# Fitting a minibinder to a LexA domain protein

How does one small protein cover a surface that is greasy at one end and charged at the other? Hydrophobic side chains favor burial, while arginines and glutamates need water or polar partners. This site, on a LexA repressor DNA-binding domain-containing protein from Gemmatimonadota, posed both problems.

Target sequence: MFEMNEVQSTVSEMQRNTFLRRIAEVSQEDPNRWVPVGIIGEELGLPYEVALAIVDRLREEGFVRRGGGGRLEPPHGPRVHILPQGVEHLRALDEGQNG

Starting 71-residue minibinder: SLSRRQRRLIRKIIQLTKIIIMLIKQLIFLIRRAIKTGKPKSYRPDIREASRVIRKFTRFLRELIRALAAA

The predicted pose of the binder on its target:
Amino acid sequence: MFEMNEVQSTVSEMQRNTFLRRIAEVSQEDPNRWVPVGIIGEELGLPYEVALAIVDRLREEGFVRRGGGGRLEPPHGPRVHILPQGVEHLRALDEGQNG
Amino acid sequence: SLSRRQRRLIRKIIQLTKIIIMLIKQLIFLIRRAIKTGKPKSYRPDIREASRVIRKFTRFLRELIRALAAA
Repeated sequence: MFEMNEVQSTVSEMQRNTFLRRIAEVSQEDPNRWVPVGIIGEELGLPYEVALAIVDRLREEGFVRRGGGGRLEPPHGPRVHILPQGVEHLRALDEGQNG
Repeated sequence: SLSRRQRRLIRKIIQLTKIIIMLIKQLIFLIRRAIKTGKPKSYRPDIREASRVIRKFTRFLRELIRALAAA
């Protein structure tokens, strides 16, 4: 029933949701603030490349928008702004306990 | 000396153990954040989910260990 590919998928979903929640929390303090994702990754104990992959996934899902501008050195990394769909995703998770 | 099945089970056990350790570190980090910020509501869903996943993976690890003992 339970397999290693399901283990990897479960971890990925959990990390993505935790990352998004942290972005939303920072953004609520300043709705116009762009959040450096490398800093979030450090706070969550994630390797920088993992944080970048999560950001790419969140952008593809329409939950965040990546800011324009140049490349940033680690640990800061690219900056993101949470989108309404990302907030709605988190609200649905909280109401359904995970959907 | 070890069979193909035994080697496969050992690899899975090692891999899953590393994942569980990482999840426990992440759980501890979230708990510390909840305490430091004084906002346990902000972290409760993530703490609950990490705890649930750790329990699920621990049960799976026990099944793998039993399978290895039987092999």

The target presented Phe2, Met4, Val7, Val11 and Met14, followed by the charged Arg21, Arg22 and Glu25. Two binder helices lay against this stretch. Each design added mutations to the running best binder, initially the starting sequence. All structures and binding outcomes here were computed, and none was measured.

## Met22 to Phe, Ser42 to His, Phe57 to Leu

These three mutations were predicted to diminish binding. On the binder's second helix, Phe57 had reached target Phe2, Val7, Thr10 and Val11, whereas leucine kept only Val7. That loss may have outweighed gains elsewhere, including binder His42 settling against target Glu25. Binder position 22 stayed at the fringe.

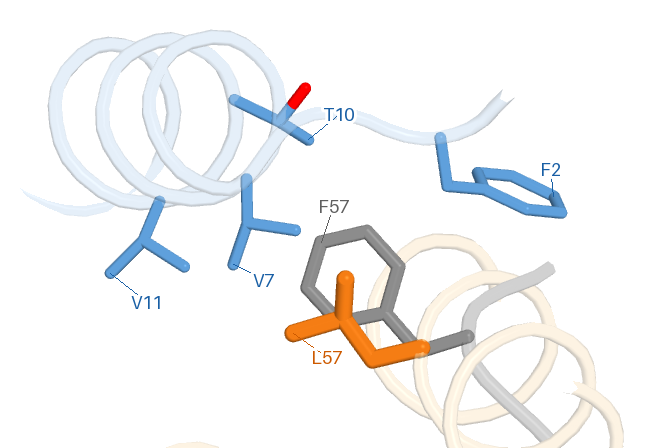
Binder Phe57 (gray) to Leu (orange), with target Phe2, Val7, Thr10 and Val11 in blue. Here and below, any dashes link polar atoms that lie close in one sampled model; the text follows the consensus of the predictions, so the two can differ.

## Lys12 to Val, Val53 to Ser

Predicted binding diminished sharply with this pair, and no reliable complex emerged. Lys12, on the binder's first helix, had rested on target Met4, and Val53, on the second, on target Thr10. Serine may have been too small and polar, though neither mutation was tried alone.

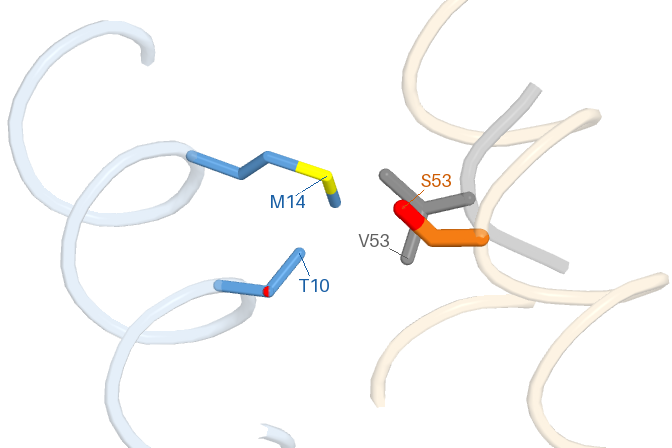
Binder Val53 to Ser, near target Thr10 and Met14.

## Lys12 to Phe, Leu23 to Asn, Phe60 to Trp

This design was also predicted to diminish binding greatly. Binder Lys12 had touched target Met4, Leu23 had covered target Met14, and Phe60 had nestled among target Phe2, Glu3, Met4 and Val7. The new binder could not be placed with confidence, so a buried asparagine and a crowded tryptophan remained only suspects.

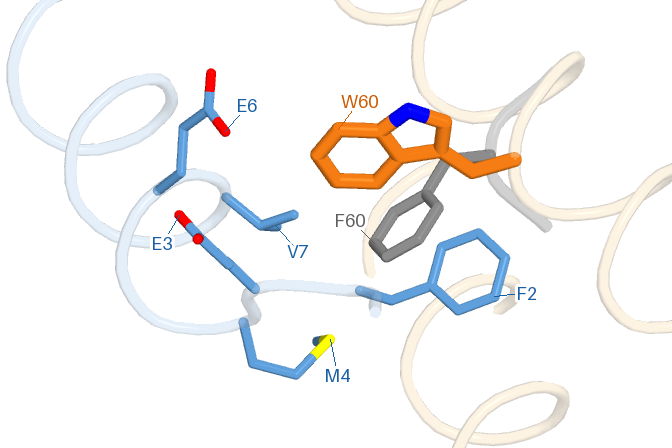
Binder Phe60 to Trp, beside target Phe2, Glu3, Met4 and Val7.

## Gln15 to Asn, Arg48 to Lys

Two conservative swaps were predicted to diminish binding. Binder Gln15 had leaned on target Met4, which asparagine, one carbon shorter, only grazed. Binder position 48 lost a faint contact with target Gln97. Reduced reach was a plausible cause.

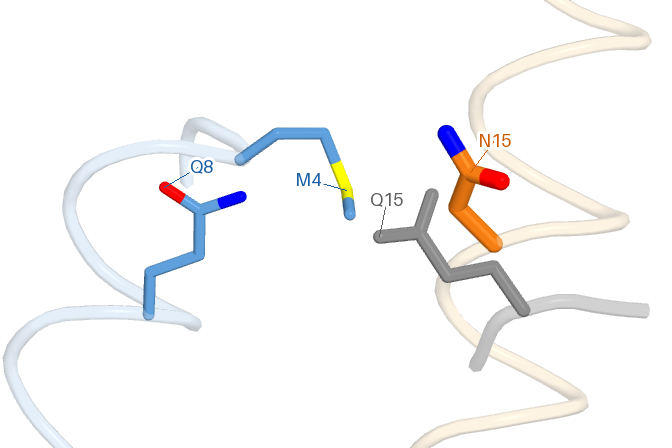
Binder Gln15 to Asn, with target Met4 and Gln8.

## Lys12 to Leu, Phe29 to Trp, Lys56 to Tyr

Modelled binding diminished steeply here. Binder Phe29 had sat against target Glu43 and Leu44, while binder Lys12 and Lys56 had met target Met4 and Phe2, respectively. With no trustworthy structure for the new complex, the contacts could not explain the drop.

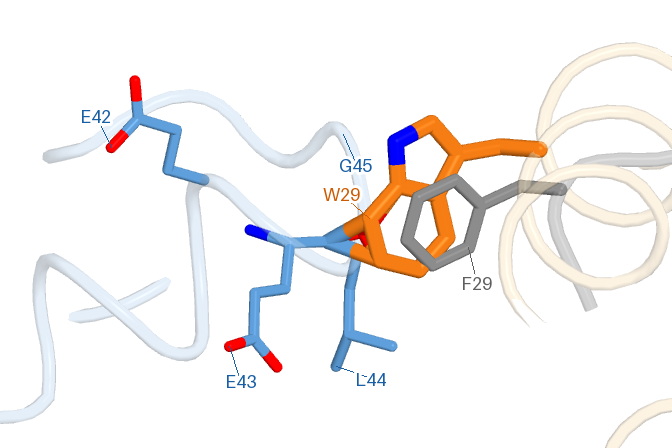
Binder Phe29 to Trp, facing target Glu42 through Gly45.

## Phe29 to Tyr, Phe60 to Met

This pair was predicted to boost binding, and both mutations entered the running best. Binder Tyr29 kept the ring's contacts with target Glu43 and Leu44, reached Gly45, and hydrogen-bonded to the backbone of Glu42 and Glu43. Tyrosine's hydroxyl allows such bonds without sacrificing the ring.

Binder Met60 touched only target Phe2, but binder Ser42, Tyr43 and Asp46 all gained contacts with target Arg22. The new polar interactions may have offset the thinner packing, although the gain belonged to the pair.

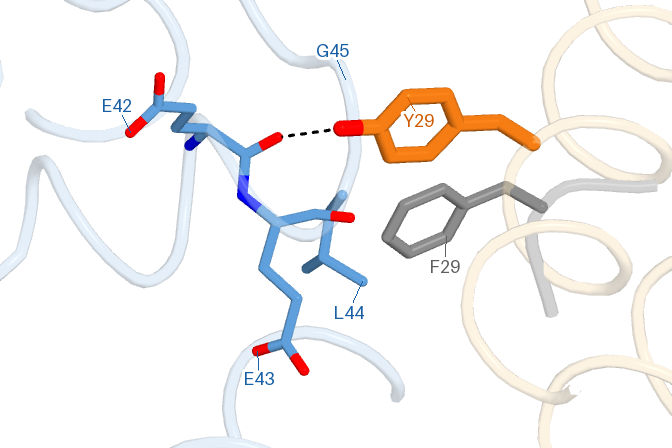
Binder Phe29 to Tyr, facing target Glu42 through Gly45.

## Arg33 to Tyr, Lys56 to Ser

These mutations were predicted to diminish binding markedly. Binder Tyr33 lay on target Glu43 as arginine had, while Ser56 lost only glancing contacts. Target Arg22 lost its bonds to binder Ser42 and Asp46 and gained one to Tyr43. That rearrangement may have contributed, but did not clearly explain so large a drop.

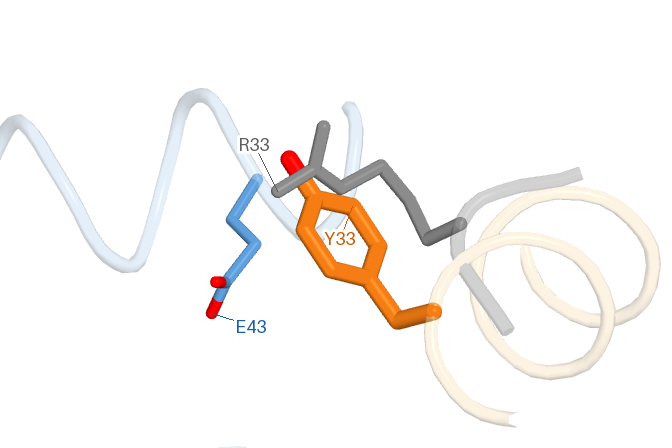
Binder Arg33 to Tyr, next to target Glu43.

## Ile19 to Phe, Leu23 to Gly, Arg33 to His

Three first-helix mutations greatly diminished predicted binding and left the binder's placement uncertain. The original side chains had contacted target Val7, Met14 and Glu43, respectively. Glycine removes a side chain and tends to loosen helices, while phenylalanine demands extra room, so either could have disturbed the fit.

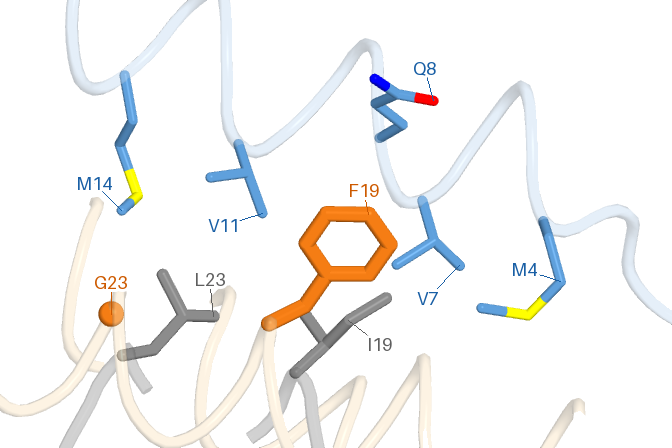
Binder Ile19 to Phe and Leu23 to Gly, along target Val7, Val11 and Met14.

## Ile19 to Leu, Arg48 to Lys, Phe57 to Tyr

Binding was again predicted to diminish sharply, with no dependable complex. Binder Ile19 and Phe57 had shared target Val7, with Phe57 also covering target Thr10 and Val11. Binder Arg48 had lacked a steady partner. Burying a hydroxyl in this largely nonpolar patch may have been costly, as may reshaping its neighbor.

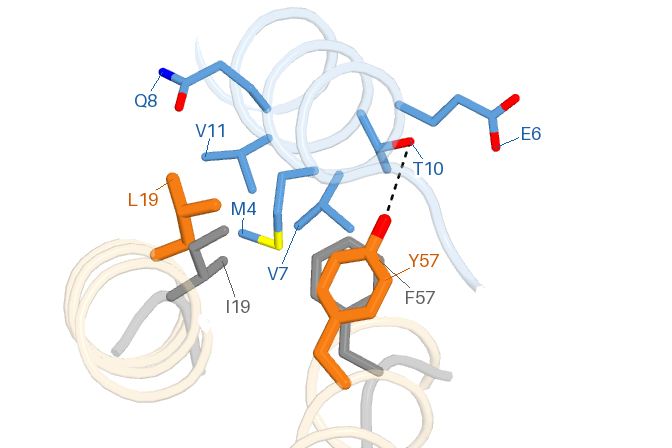
Binder Phe57 to Tyr and Ile19 to Leu, around target Val7, Thr10 and Val11.

## Ile19 to Ala, Gln26 to Leu, Asp46 to Met

Together these were predicted to boost binding, and all three were carried forward. Binder Gln26 had hydrogen-bonded to target Gln15, whereas leucine spread across target Met14, Gln15 and Thr18. On the second helix, Asp46 had formed salt bridges with target Arg21 and Arg22, and methionine instead lay along target Asn17, Thr18 and Arg21.

Exposed polar bonds compete with water, and even arginine has a carbon stem to cover, so broader nonpolar contact may have been the better bargain. The gain came even though binder Ala19 merely brushed target Val7 and Val11.

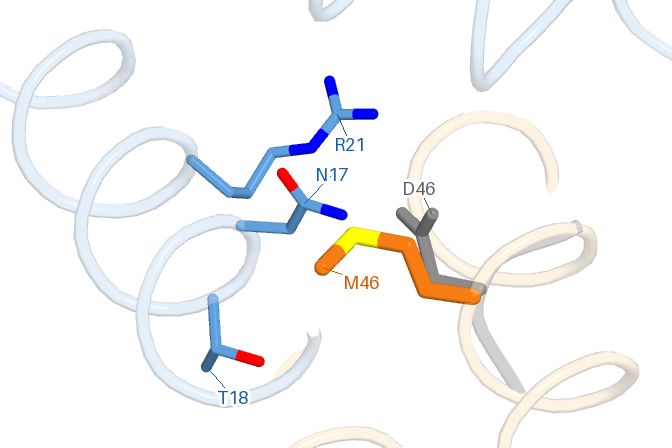
Binder Asp46 to Met, with the old binder laid onto the new pose beside target Asn17, Thr18 and Arg21.

## Lys12 to Asp, Ser42 to Ile

Predicted binding was essentially unchanged, so the running best stood. Binder Asp12 still rested on target Met4 despite the reversed charge, suggesting that this contact did not need a cation. Binder position 42 traded a backbone hydrogen bond with target Arg21 for packing against it.

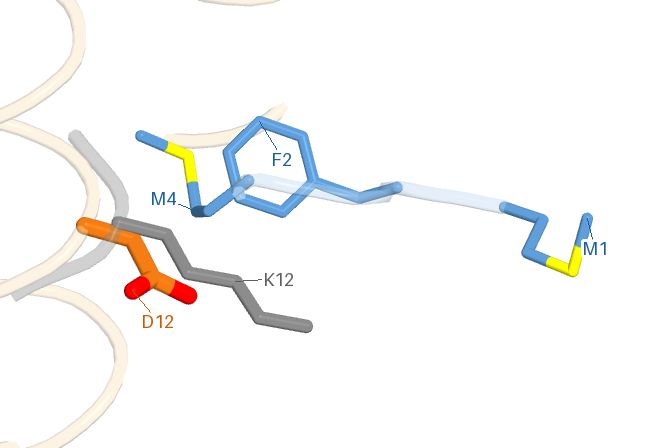
Binder Lys12 to Asp, near target Met1, Phe2 and Met4.

## Ser42 to Ala, Arg48 to His

This second-helix pair left computed binding about level and was not kept. Binder Ala42 lost the hydrogen bond to target Arg21, which therefore seemed dispensable. Binder His48 skimmed target Gln97, much as arginine had.

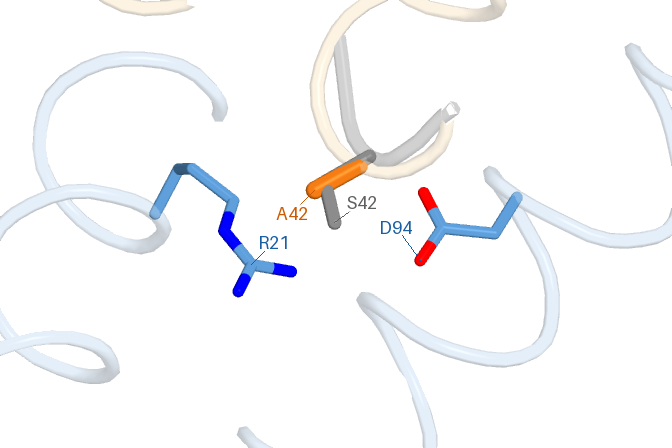
Binder Ser42 to Ala, with target Arg21 and Asp94.

## Leu23 to Ile, Leu30 to Ile, Tyr43 to Glu

The combination was predicted to diminish binding. Both isoleucines preserved the leucines' contacts. Binder Tyr43, however, had lain against target Arg21 and Glu25 and hydrogen-bonded to the latter. Glutamate formed a salt bridge with Arg21 but brought negative charge close to Glu25, so repulsion and the missing ring were plausible costs.

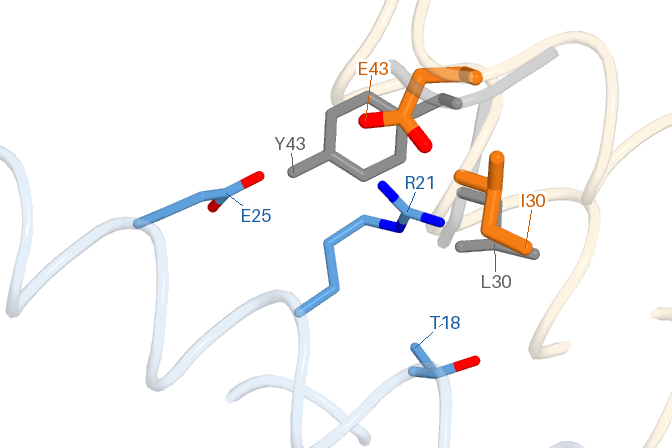
Binder Tyr43 to Glu and Leu30 to Ile, beside target Thr18, Arg21 and Glu25.

## Arg33 to Asp, Thr37 to Arg

These first-helix charge changes severely diminished predicted binding. Binder Arg33 had leaned on target Arg22, despite their like charges, and paired with target Glu25. Aspartate replaced that salt bridge with likely repulsion. Binder Arg37 made its own bridge to Glu25, apparently too little compensation, and binder Tyr29 and Met46 also lost contacts.

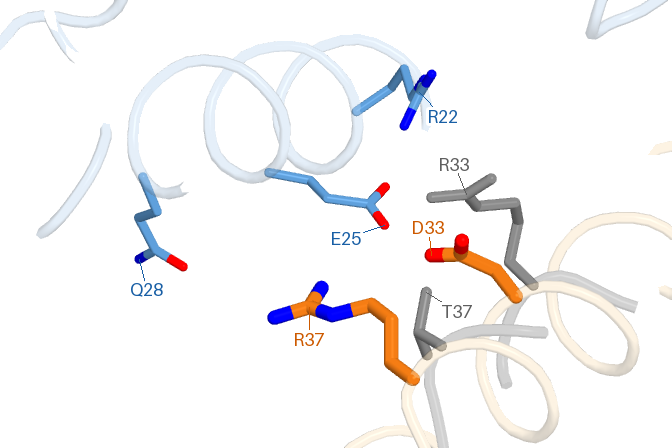
Binder Arg33 to Asp and Thr37 to Arg, opposite target Arg22, Glu25 and Gln28.

## Met22 to Gln, Pro40 to Phe, Pro45 to Gly

This design was predicted to boost binding and became the running best. Binder Gln22 stayed on target Val11 but released Leu46, and binder Phe40, like the proline, made no lasting contact. Binder Pro45 had touched target Asp94, whereas glycine made a backbone hydrogen bond to target Asn98. Removing two prolines may also have let the start of the second helix adjust, though the contacts offered only a partial explanation.

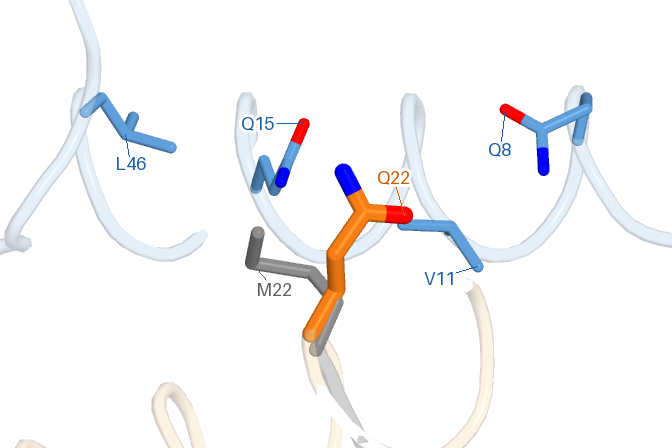
Binder Met22 to Gln, among target Gln8, Val11, Gln15 and Leu46.

## Tyr43 to Arg, Leu64 to Ile

With this pair, predicted binding diminished. Binder Arg43 mirrored the earlier glutamate, bridging to target Glu25 while bringing like charge near target Arg21. Binder Ile64 also lost leucine's contact with target Phe2, so either mutation could have been responsible.

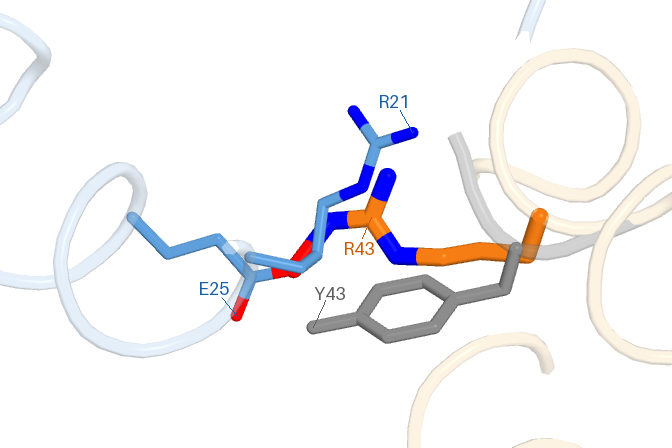
Binder Tyr43 to Arg, with target Arg21 and Glu25.

## What this target wants from a binder

The overall best design carried Ile19 to Ala, Met22 to Gln, Gln26 to Leu, Phe29 to Tyr, Pro40 to Phe, Pro45 to Gly, Asp46 to Met and Phe60 to Met. It was predicted to bind far better than the start, in a confidently modelled complex.

Final sequence: SLSRRQRRLIRKIIQLTKAIIQLIKLLIYLIRRAIKTGKFKSYRGMIREASRVIRKFTRMLRELIRALAAA

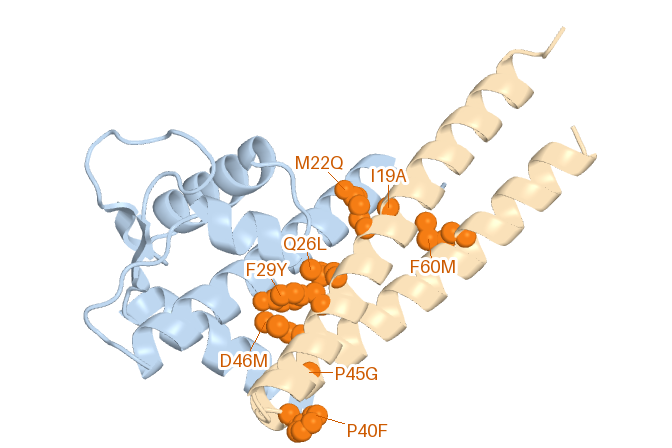
The final complex, with the target pale blue, the binder pale orange and side chains differing from the start as orange spheres.

The predictions favored nonpolar cover along the target's stretch from Phe2 to Thr18, supplied by binder Leu16, Leu23, Leu26, Met46, Val53, Phe57, Met60 and Leu64, with Gln15 long enough to reach target Met4. Near the charged patches, they favored binder Tyr29 against target Glu43 and Leu44, a positive Arg33 paired with target Glu25, and a neutral, hydrogen-bonding Tyr43 spanning target Arg21 and Glu25. Binder positions 12, 42 and 48 tolerated some variation.

They disfavored binders with polar or much smaller side chains at 23 and 53, leucine or tyrosine at 57, tryptophan at 29 or 60, a replacement for Arg33, or either charge at 43. Because every mutation arrived with others, these preferences remained inferences from combinations.